# Side-chain swaps in a minibinder against a lipocalin-like protein

A tyrosine lay among the leucines, valines and isoleucine of the target's β-strands, an aromatic ring in a largely hydrophobic site with charged residues at its margins. The target was a lipocalin-like domain-containing protein from Gemmatimonadaceae, and its partner was a designed 93-residue minibinder.

Target sequence: MHNDWLLGTWVLLRADPHLDFAPGVRMEFLAGGELRYHVDVGGRDQVIHLIYRIDGDMLHTDNPSAPHSLSVRIEHGAGDAMLLDFSGARAVFIRELGSAPEPPADPHIQ

Starting binder: MEELERVAEEAAEELERRANKEEFDWERPEDFVEFVREKLGKVADFDYELIPLGDKLIKVRAVNNKYIVDIYILRFMLFGKLEYAVVPKVRRN

Structure prediction before any mutation:
Amino acid sequence: MHNDWLLGTWVLLRADPHLDFAPGVRMEFLAGGELRYHVDVGGRDQVIHLIYRIDGDMLHTDNPSAPHSLSVRIEHGAGDAMLLDFSGARAVFIRELGSAPEPPADPHIQ
Amino acid sequence: MEELERVAEEAAEELERRANKEEFDWERPEDFVEFVREKLGKVADFDYELIPLGDKLIKVRAVNNKYIVDIYILRFMLFGKLEYAVVPKVRRN
């Protein structure tokens, strides 16, 4: 299956100010429900390992090491953007170049 | 040096875990210093300093005549929840 738009790595483009995202944040969604949340700490890339699932337009995340289940509204927006809505506060992520799920060798693009 | 690096890594991992269980208060950064002092003091004597590096990042520096140990502590928003990431860096002085 190659139509799961969420898979891959996403970088923060913009967010409402109080959302307070970490510097260098990237979200890497993998098949099988793993989310690797990347932050830069003192010049070192730190990865927080989360689990995720999608239920309709809701993204549910949980941290197995510190059980806090969190839910946000998620939408695949124009221009291949990932839009997150934290109870009215919004963030926009864009796909990191070269991180999109690889399509099959596309006969339409030859 | 290898022992100090191992102790610093273990301390950072434990600090991160406990901070993420809300066992520390960001408004009381001296508690981070005391935790680091307890862990590193078992290895050697150090002078300790709290160095703010912005609104989300602080550094606890332990220094003596041989080594500098920096424990970086970042607090950030993770899906609407405040989260900590803690990283050690050890180098010769």
């Amino acid at each position: 299956m190659h139509n799961d738009w969420l898979l891959g790595t996403w970088v923060l483009l913009r967010a409402d100010p109080h959302l307070d995202f970490a510097p260098g944040v990237r979200m890497e969604f993998l098949a099988g429900g793993e989310l690797r949340y990347h932050v830069d700490v003192g010049g070192r890339d730190q990865v927080i390992h989360l689990i995720y699932r999608i239920d309709g337009d809701m993204l549910h995340t949980d941290n197995p090491s510190a059980p806090h289940s969190l839910s946000v509204r998620i939408e695949h927006g124009a221009g291949d953007a990932m839009l997150l809505d934290f109870s009215g506060a919004r963030a926009v992520f864009i796909r990191e170049l070269g991180s999109a799920p690889e399509p099959p060798a596309d006969p339409h693009i030859q | 040096m290898e022992e100090l690096e191992r102790v610093a890594e273990e301390a950072a991992e434990e600090l991160e875990r406990r901070a993420n269980k809300e066992e520390f208060d960001w408004e009381r950064p001296e508690d981070f210093v005391e935790f680091v002092r307890e862990k590193l003091g078992k290895v050697a004597d150090f002078d300790y300093e709290l160095i703010p590096l912005g609104d989300k990042l602080i550094k606890v520096r332990a220094v003596n005549n041989k080594y500098i140990v920096d424990i970086y502590i970042l607090r950030f928003m993770l899906f609407g929840k405040l989260e900590y990431a803690v990283v050690p860096k050890v180098r010769r002085n």

All structures and effects on binding came from a computer model, and none was measured. Each mutant carried one swap in the binder and was compared with the incumbent, the best design up to that point. A swap was carried forward only if its mutant became the incumbent.

## Leu74→Phe

The first mutant, Leu74→Phe, was expected to be a much weaker binder than the starting design. Leu74, on the binder's third strand, had rested against the target's Val39 and Val41. With phenylalanine there, the binder could not be placed reliably. Both side chains are hydrophobic, so the ring's size or shape was the likely problem.

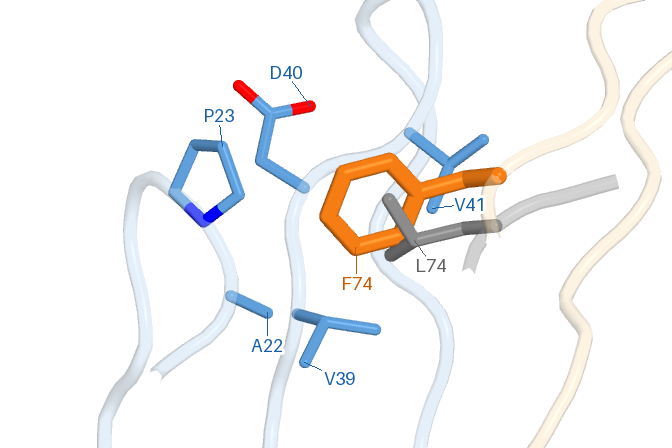
Leu74→Phe, with the old side chain in gray, the new one in orange, and target residues including Val39 and Val41 in blue. Dashes in these pictures mark polar contacts in a single prediction; the text follows the consensus of the predictions, so the two can differ.

## Lys81→Tyr

Lys81→Tyr was predicted to stabilize the complex, and this mutant became the incumbent. On the fourth strand, lysine had touched the target's His68 and Leu70, whereas tyrosine met only His68, perhaps offering the histidine a better surface. Elsewhere, binder Pro88 gained a backbone hydrogen bond to target Arg44, and binder Asp55 no longer sat near the like charge of target Asp20. Either change may have contributed.

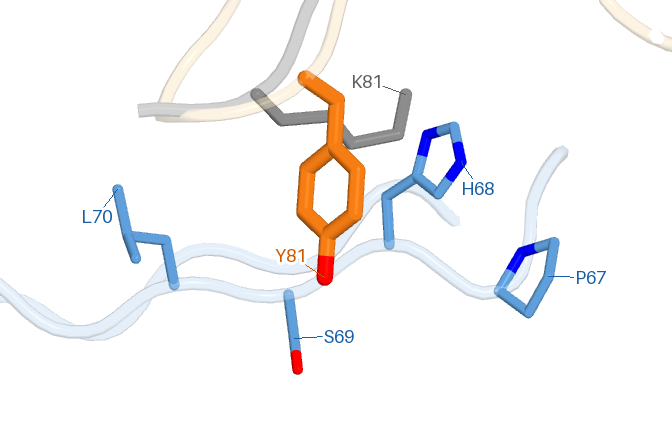
Lys81→Tyr beside the target's His68, Ser69 and Leu70.

## Lys56→Phe

The Lys56→Phe swap was expected to reduce affinity sharply. From a binder loop, Lys56 had leaned on the target's Asp20 and formed a salt bridge with it. The mutant had no convincing bound arrangement, plausibly because a neutral ring could not replace that charge pairing.

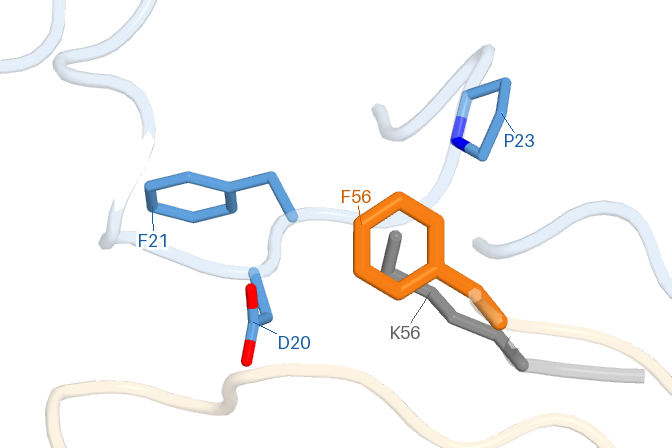
Lys56→Phe near the target's Asp20, Phe21 and Pro23.

## Lys56→Asp

At the same position, Lys56→Asp was predicted to destabilize the complex severely. The lysine's salt bridge to target Asp20 was again gone, and no dependable docking emerged. Aspartate would set one negative charge against another, but the neutral phenylalanine had also fared badly, which pointed to the missing positive charge as the shared cause.

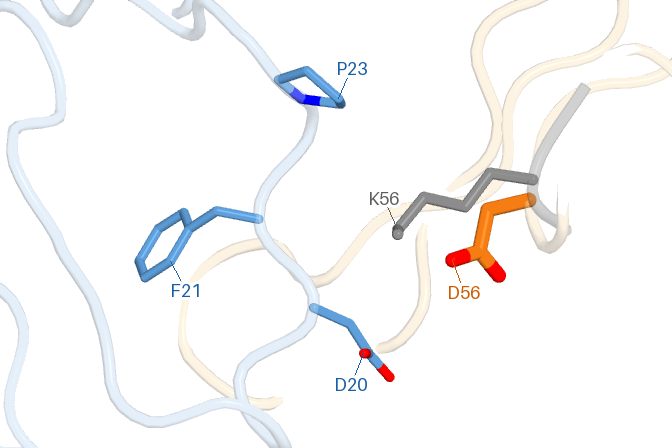
Lys56→Asp with the target's Asp20, Phe21 and Pro23.

## Phe76→Arg

With Phe76→Arg, the design was expected to be a far weaker binder. Phe76 had reached from the third strand into a patch formed by the target's Ala22, Tyr37, Val39 and Ile48. Arginine left the binder's placement uncertain, probably because such a nonpolar surface offers little to repay a charged group for shedding water.

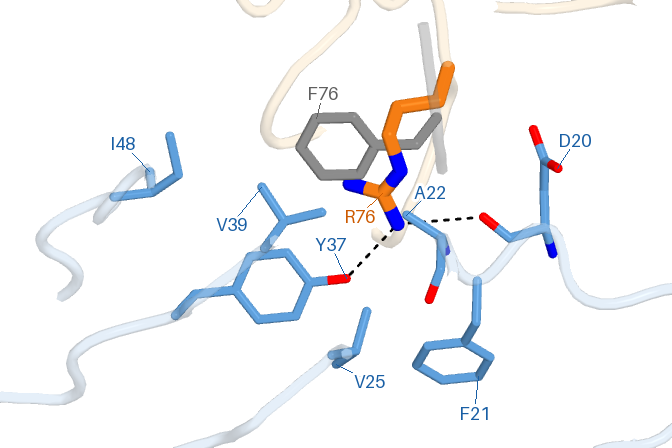
Phe76→Arg among target residues including Ala22, Tyr37, Val39 and Ile48.

## Tyr81→Asn

Tyr81→Asn was expected to reduce affinity, so tyrosine stayed. Both side chains touched the target's His68, and the contacts alone did not explain the difference. Since tyrosine had now outranked both lysine and asparagine, a broad aromatic face seemed to suit this spot.

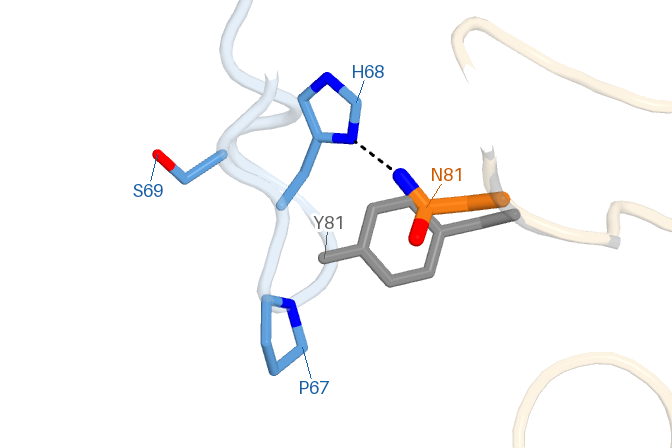
Tyr81→Asn next to the target's Pro67, His68 and Ser69.

## Phe79→Arg

The Phe79→Arg swap was predicted to destabilize the complex greatly. Phe79, in the loop between the binder's third and fourth strands, had nestled among the target's Met27, Leu35, Tyr37, Leu50, Thr61, Leu70 and Phe86. No trustworthy complex was obtained with arginine. Presumably this oily pocket was a poor home for a charge, and it had also lost the ring that filled it.

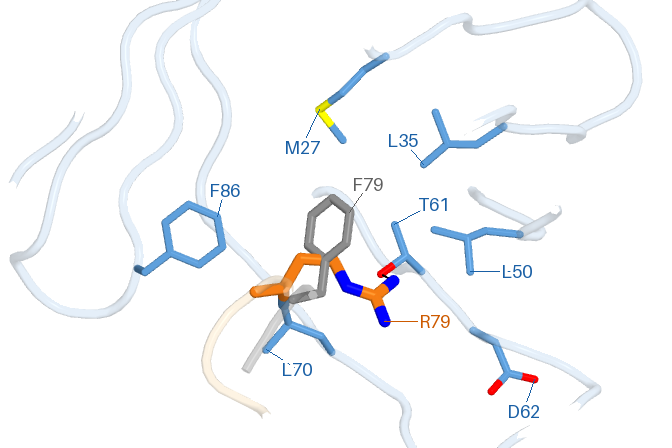
Phe79→Arg amid target residues including Met27, Leu35, Leu50 and Phe86.

## Phe76→Met

Phe76→Met was expected to reduce affinity substantially. Where phenylalanine had covered the target's Ala22, Tyr37, Val39 and Ile48, methionine gave no well-defined binding mode. Taken with the arginine mutant, this suggested that hydrophobicity was not enough, and that the patch favored a flat, rigid ring over a flexible chain.

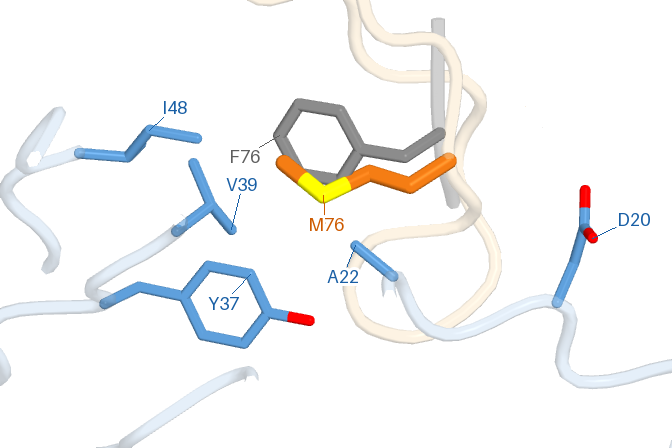
Phe76→Met facing the target's Ala22, Tyr37, Val39 and Ile48.

## Glu9→Ala

The Glu9→Ala mutant was expected to be a weaker binder than the incumbent. Glu9, on the binder's first helix, had only grazed the target's Arg44, and alanine made no persistent contact with the target. Opposite charges attract even without close packing, so the glutamate may have contributed more than its light touch implied.

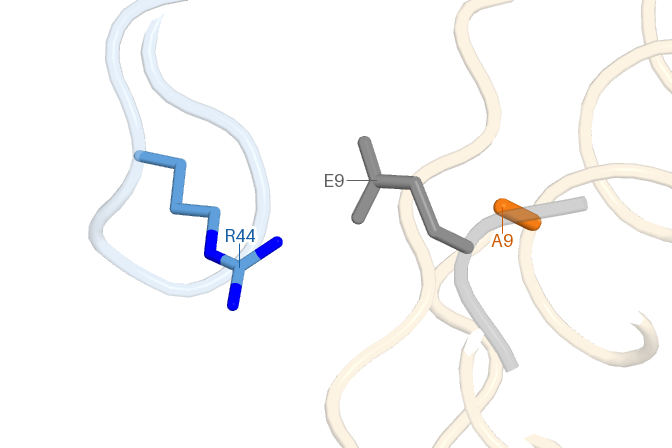
Glu9→Ala and the target's Arg44.

## Met77→Lys

Met77→Lys was expected to enhance affinity, and it joined Tyr81 in a new incumbent. This third-strand position kept its backbone-to-backbone hydrogen bond with target Asp20 and still lay against that residue, while giving up methionine's contact with target Leu19. A positive charge near the aspartate may have helped, although lysine showed no salt bridge. Binder Tyr81 also gained a hydrogen bond to the backbone of target Ser69.

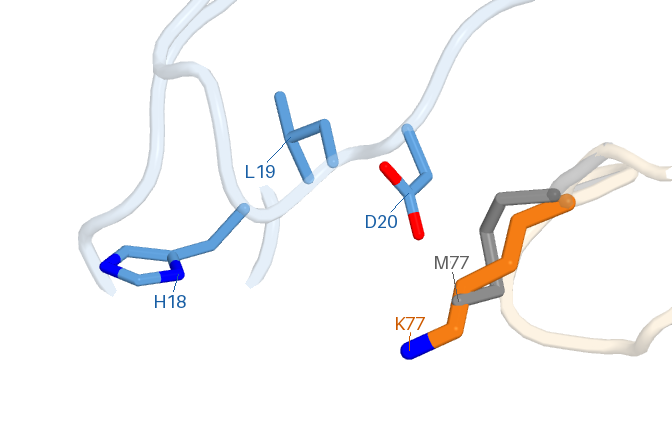
Met77→Lys alongside the target's His18, Leu19 and Asp20.

## Leu74→Ile

Leu74→Ile was predicted to destabilize the complex markedly. Leucine's fit against the target's Val39 and Val41 gave way to an uncertain placement of the whole binder. Isoleucine has the same atoms but branches closer to the backbone. Together with the phenylalanine mutant, this suggested that the position was selective for shape.

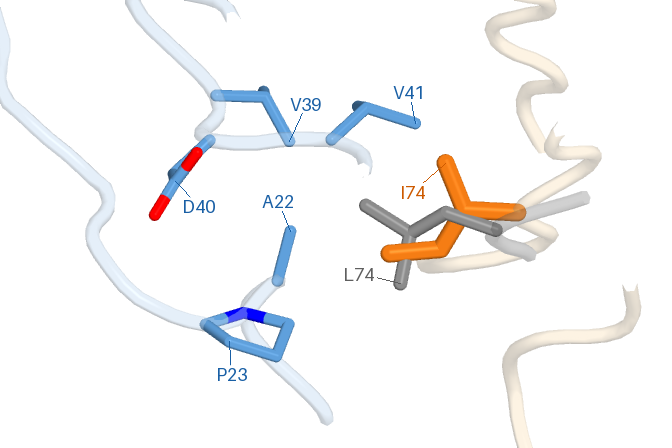
Leu74→Ile opposite the target's Val39, Asp40 and Val41.

## Lys89→Tyr

After Lys89→Tyr, predicted affinity was about the same, and the incumbent kept its lysine. On the fourth strand, Lys89 had hydrogen-bonded to the backbone of target Gly42. Tyrosine bonded to the backbones of both Gly42 and Arg44 and lay against both residues, yet the added contacts brought no clear benefit.

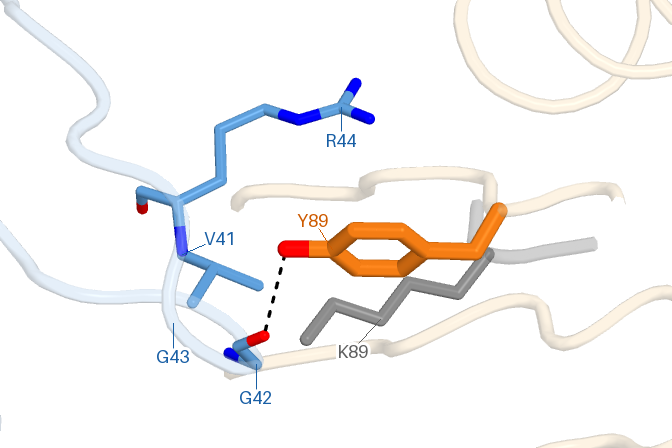
Lys89→Tyr by the target's Gly42, Gly43 and Arg44.

## Phe79→Asn

The Phe79→Asn mutant was expected to be a much weaker binder. Asparagine formed a hydrogen bond with target Thr61 and still touched Leu70, but it lost the ring's contacts with Met27, Leu35, Tyr37, Leu50 and Phe86. Binder Tyr81 also stopped resting against target Ser69. As with arginine, a polar group was apparently no substitute for hydrophobic filling of this pocket.

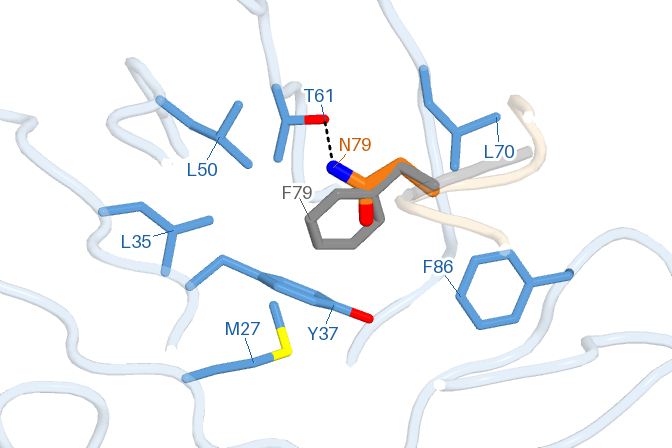
Phe79→Asn with target residues including Tyr37, Thr61, Leu70 and Phe86.

## Glu83→His

Glu83→His was predicted to stabilize the complex, and it was carried forward with Lys77 and Tyr81. Both the old and new side chains at this fourth-strand position lay against the target's Ile48, so no new contact accounted for the gain. One possibility was that a mostly neutral ring made a better neighbor for isoleucine than a carboxylate did.

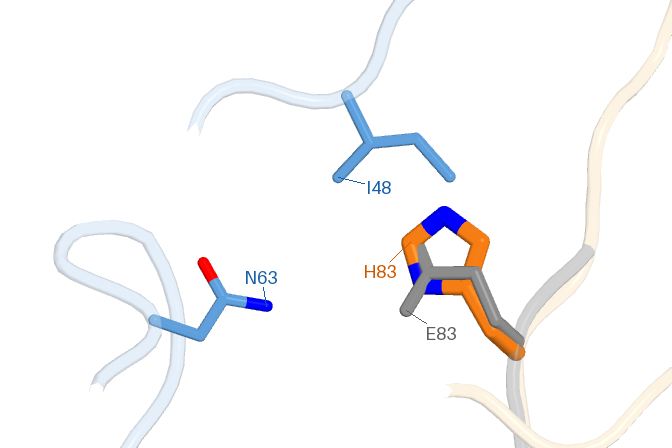
Glu83→His near the target's Ile48 and Asn63.

## Pro88→Tyr

Pro88→Tyr was expected to leave affinity essentially unchanged, and proline was retained. Either residue made a backbone hydrogen bond from the fourth strand to target Arg44, which may explain why the side chain mattered little. The mutant also lost a salt bridge that binder Glu9 made with Arg44 in the incumbent, without an evident net cost.

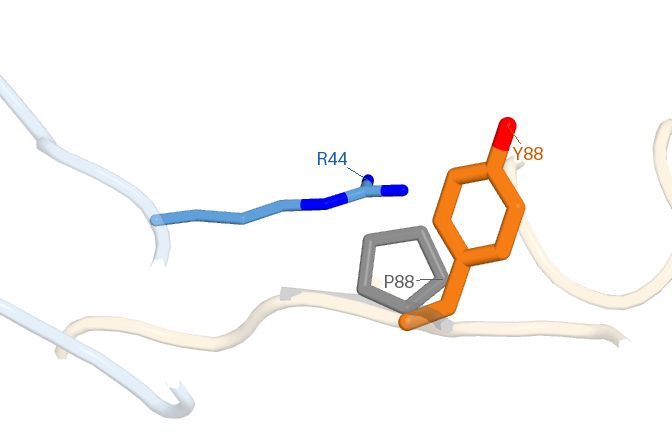
Pro88→Tyr beside the target's Arg44.

## Val87→Leu

The Val87→Leu swap was expected to reduce affinity steeply. Val87, on the fourth strand, had sat against the target's Val41, Arg44 and Gln46. Leucine kept Val41 and Gln46 but lost Arg44, while binder Lys56 picked up a contact with target Phe21. The longer side chain may have been hard to accommodate between the two proteins.

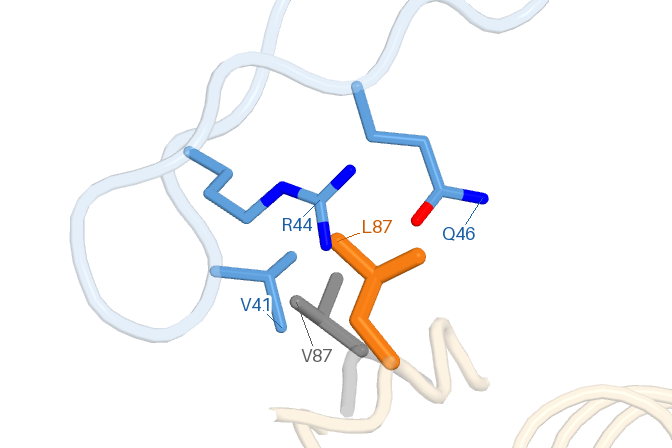
Val87→Leu with the target's Val41, Arg44 and Gln46.

## Val87→Ile

With Val87→Ile, the design was expected to be a far weaker binder. Isoleucine preserved valine's contacts with target Val41, Arg44 and Gln46, although the salt bridge from binder Glu9 to Arg44 disappeared. That bridge had also vanished in the Pro88→Tyr mutant with little consequence, so added bulk, which isoleucine shared with leucine, seemed the likelier cause.

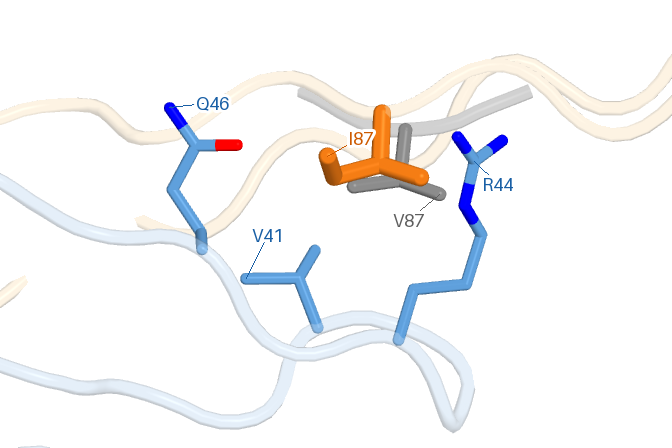
Val87→Ile facing the target's Val41, Arg44 and Gln46.

## Val87→Ala

Val87→Ala was expected to enhance affinity, and the mutant took over as incumbent. Alanine still touched the target's Val41 and Arg44, but no longer Gln46, which gained a hydrogen bond with the backbone of binder Val86. Binder Pro88 settled against target Arg44 and binder Lys56 against target Phe21, while binder Lys89 lost its bond to target Gly42. In light of the leucine and isoleucine mutants, a smaller side chain probably let the strands approach more closely.

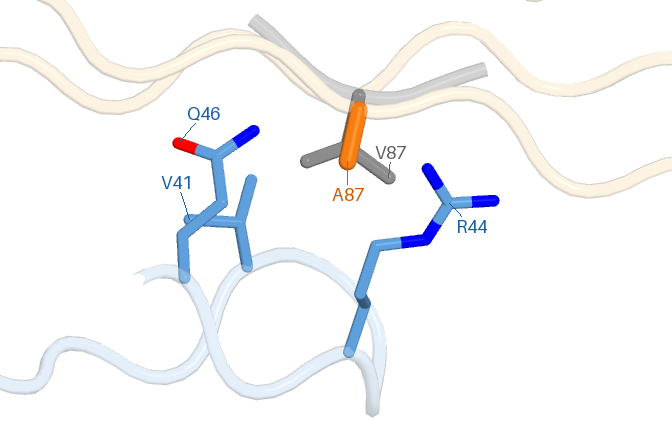
Val87→Ala next to the target's Val41, Arg44 and Gln46.

## Met77→Lys + Lys81→Tyr + Glu83→His + Val87→Ala

The best design overall combined Met77→Lys + Lys81→Tyr + Glu83→His + Val87→Ala. It was expected to be a much stronger binder than the starting design, and its interface was predicted with confidence.

Final binder: MEELERVAEEAAEELERRANKEEFDWERPEDFVEFVREKLGKVADFDYELIPLGDKLIKVRAVNNKYIVDIYILRFKLFGYLHYAVAPKVRRN

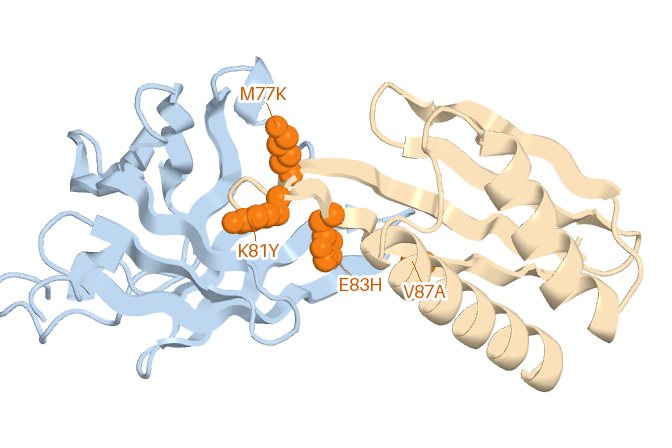
The final complex, with the target in pale blue, the binder in pale orange, and the side chains that differ from the start as orange spheres.

For this target, the predictions favored a binder with a closely fitted hydrophobic center: Phe79 in the pocket lined by target Met27, Leu35 and Phe86, Phe76 on the patch around target Tyr37, and Leu74 against target Val39 and Val41. Binder Tyr72 and Leu78 also lay in the interface but were never varied.

Around that center, they favored complementary charges, above all binder Lys56 with target Asp20, along with Lys77 near the same aspartate and Glu9 near target Arg44. They also preferred an aromatic ring at binder position 81 beside target His68, histidine over glutamate at 83, and a small side chain at 87. Positions 88 and 89 each accepted tyrosine without benefit.

The swaps to avoid, by these predictions, were those that put a charged or polar group in the hydrophobic center, removed the positive charge at 56, or enlarged position 87. Even changes that looked conservative, such as Leu74→Ile and Phe76→Met, were predicted to destabilize the complex severely.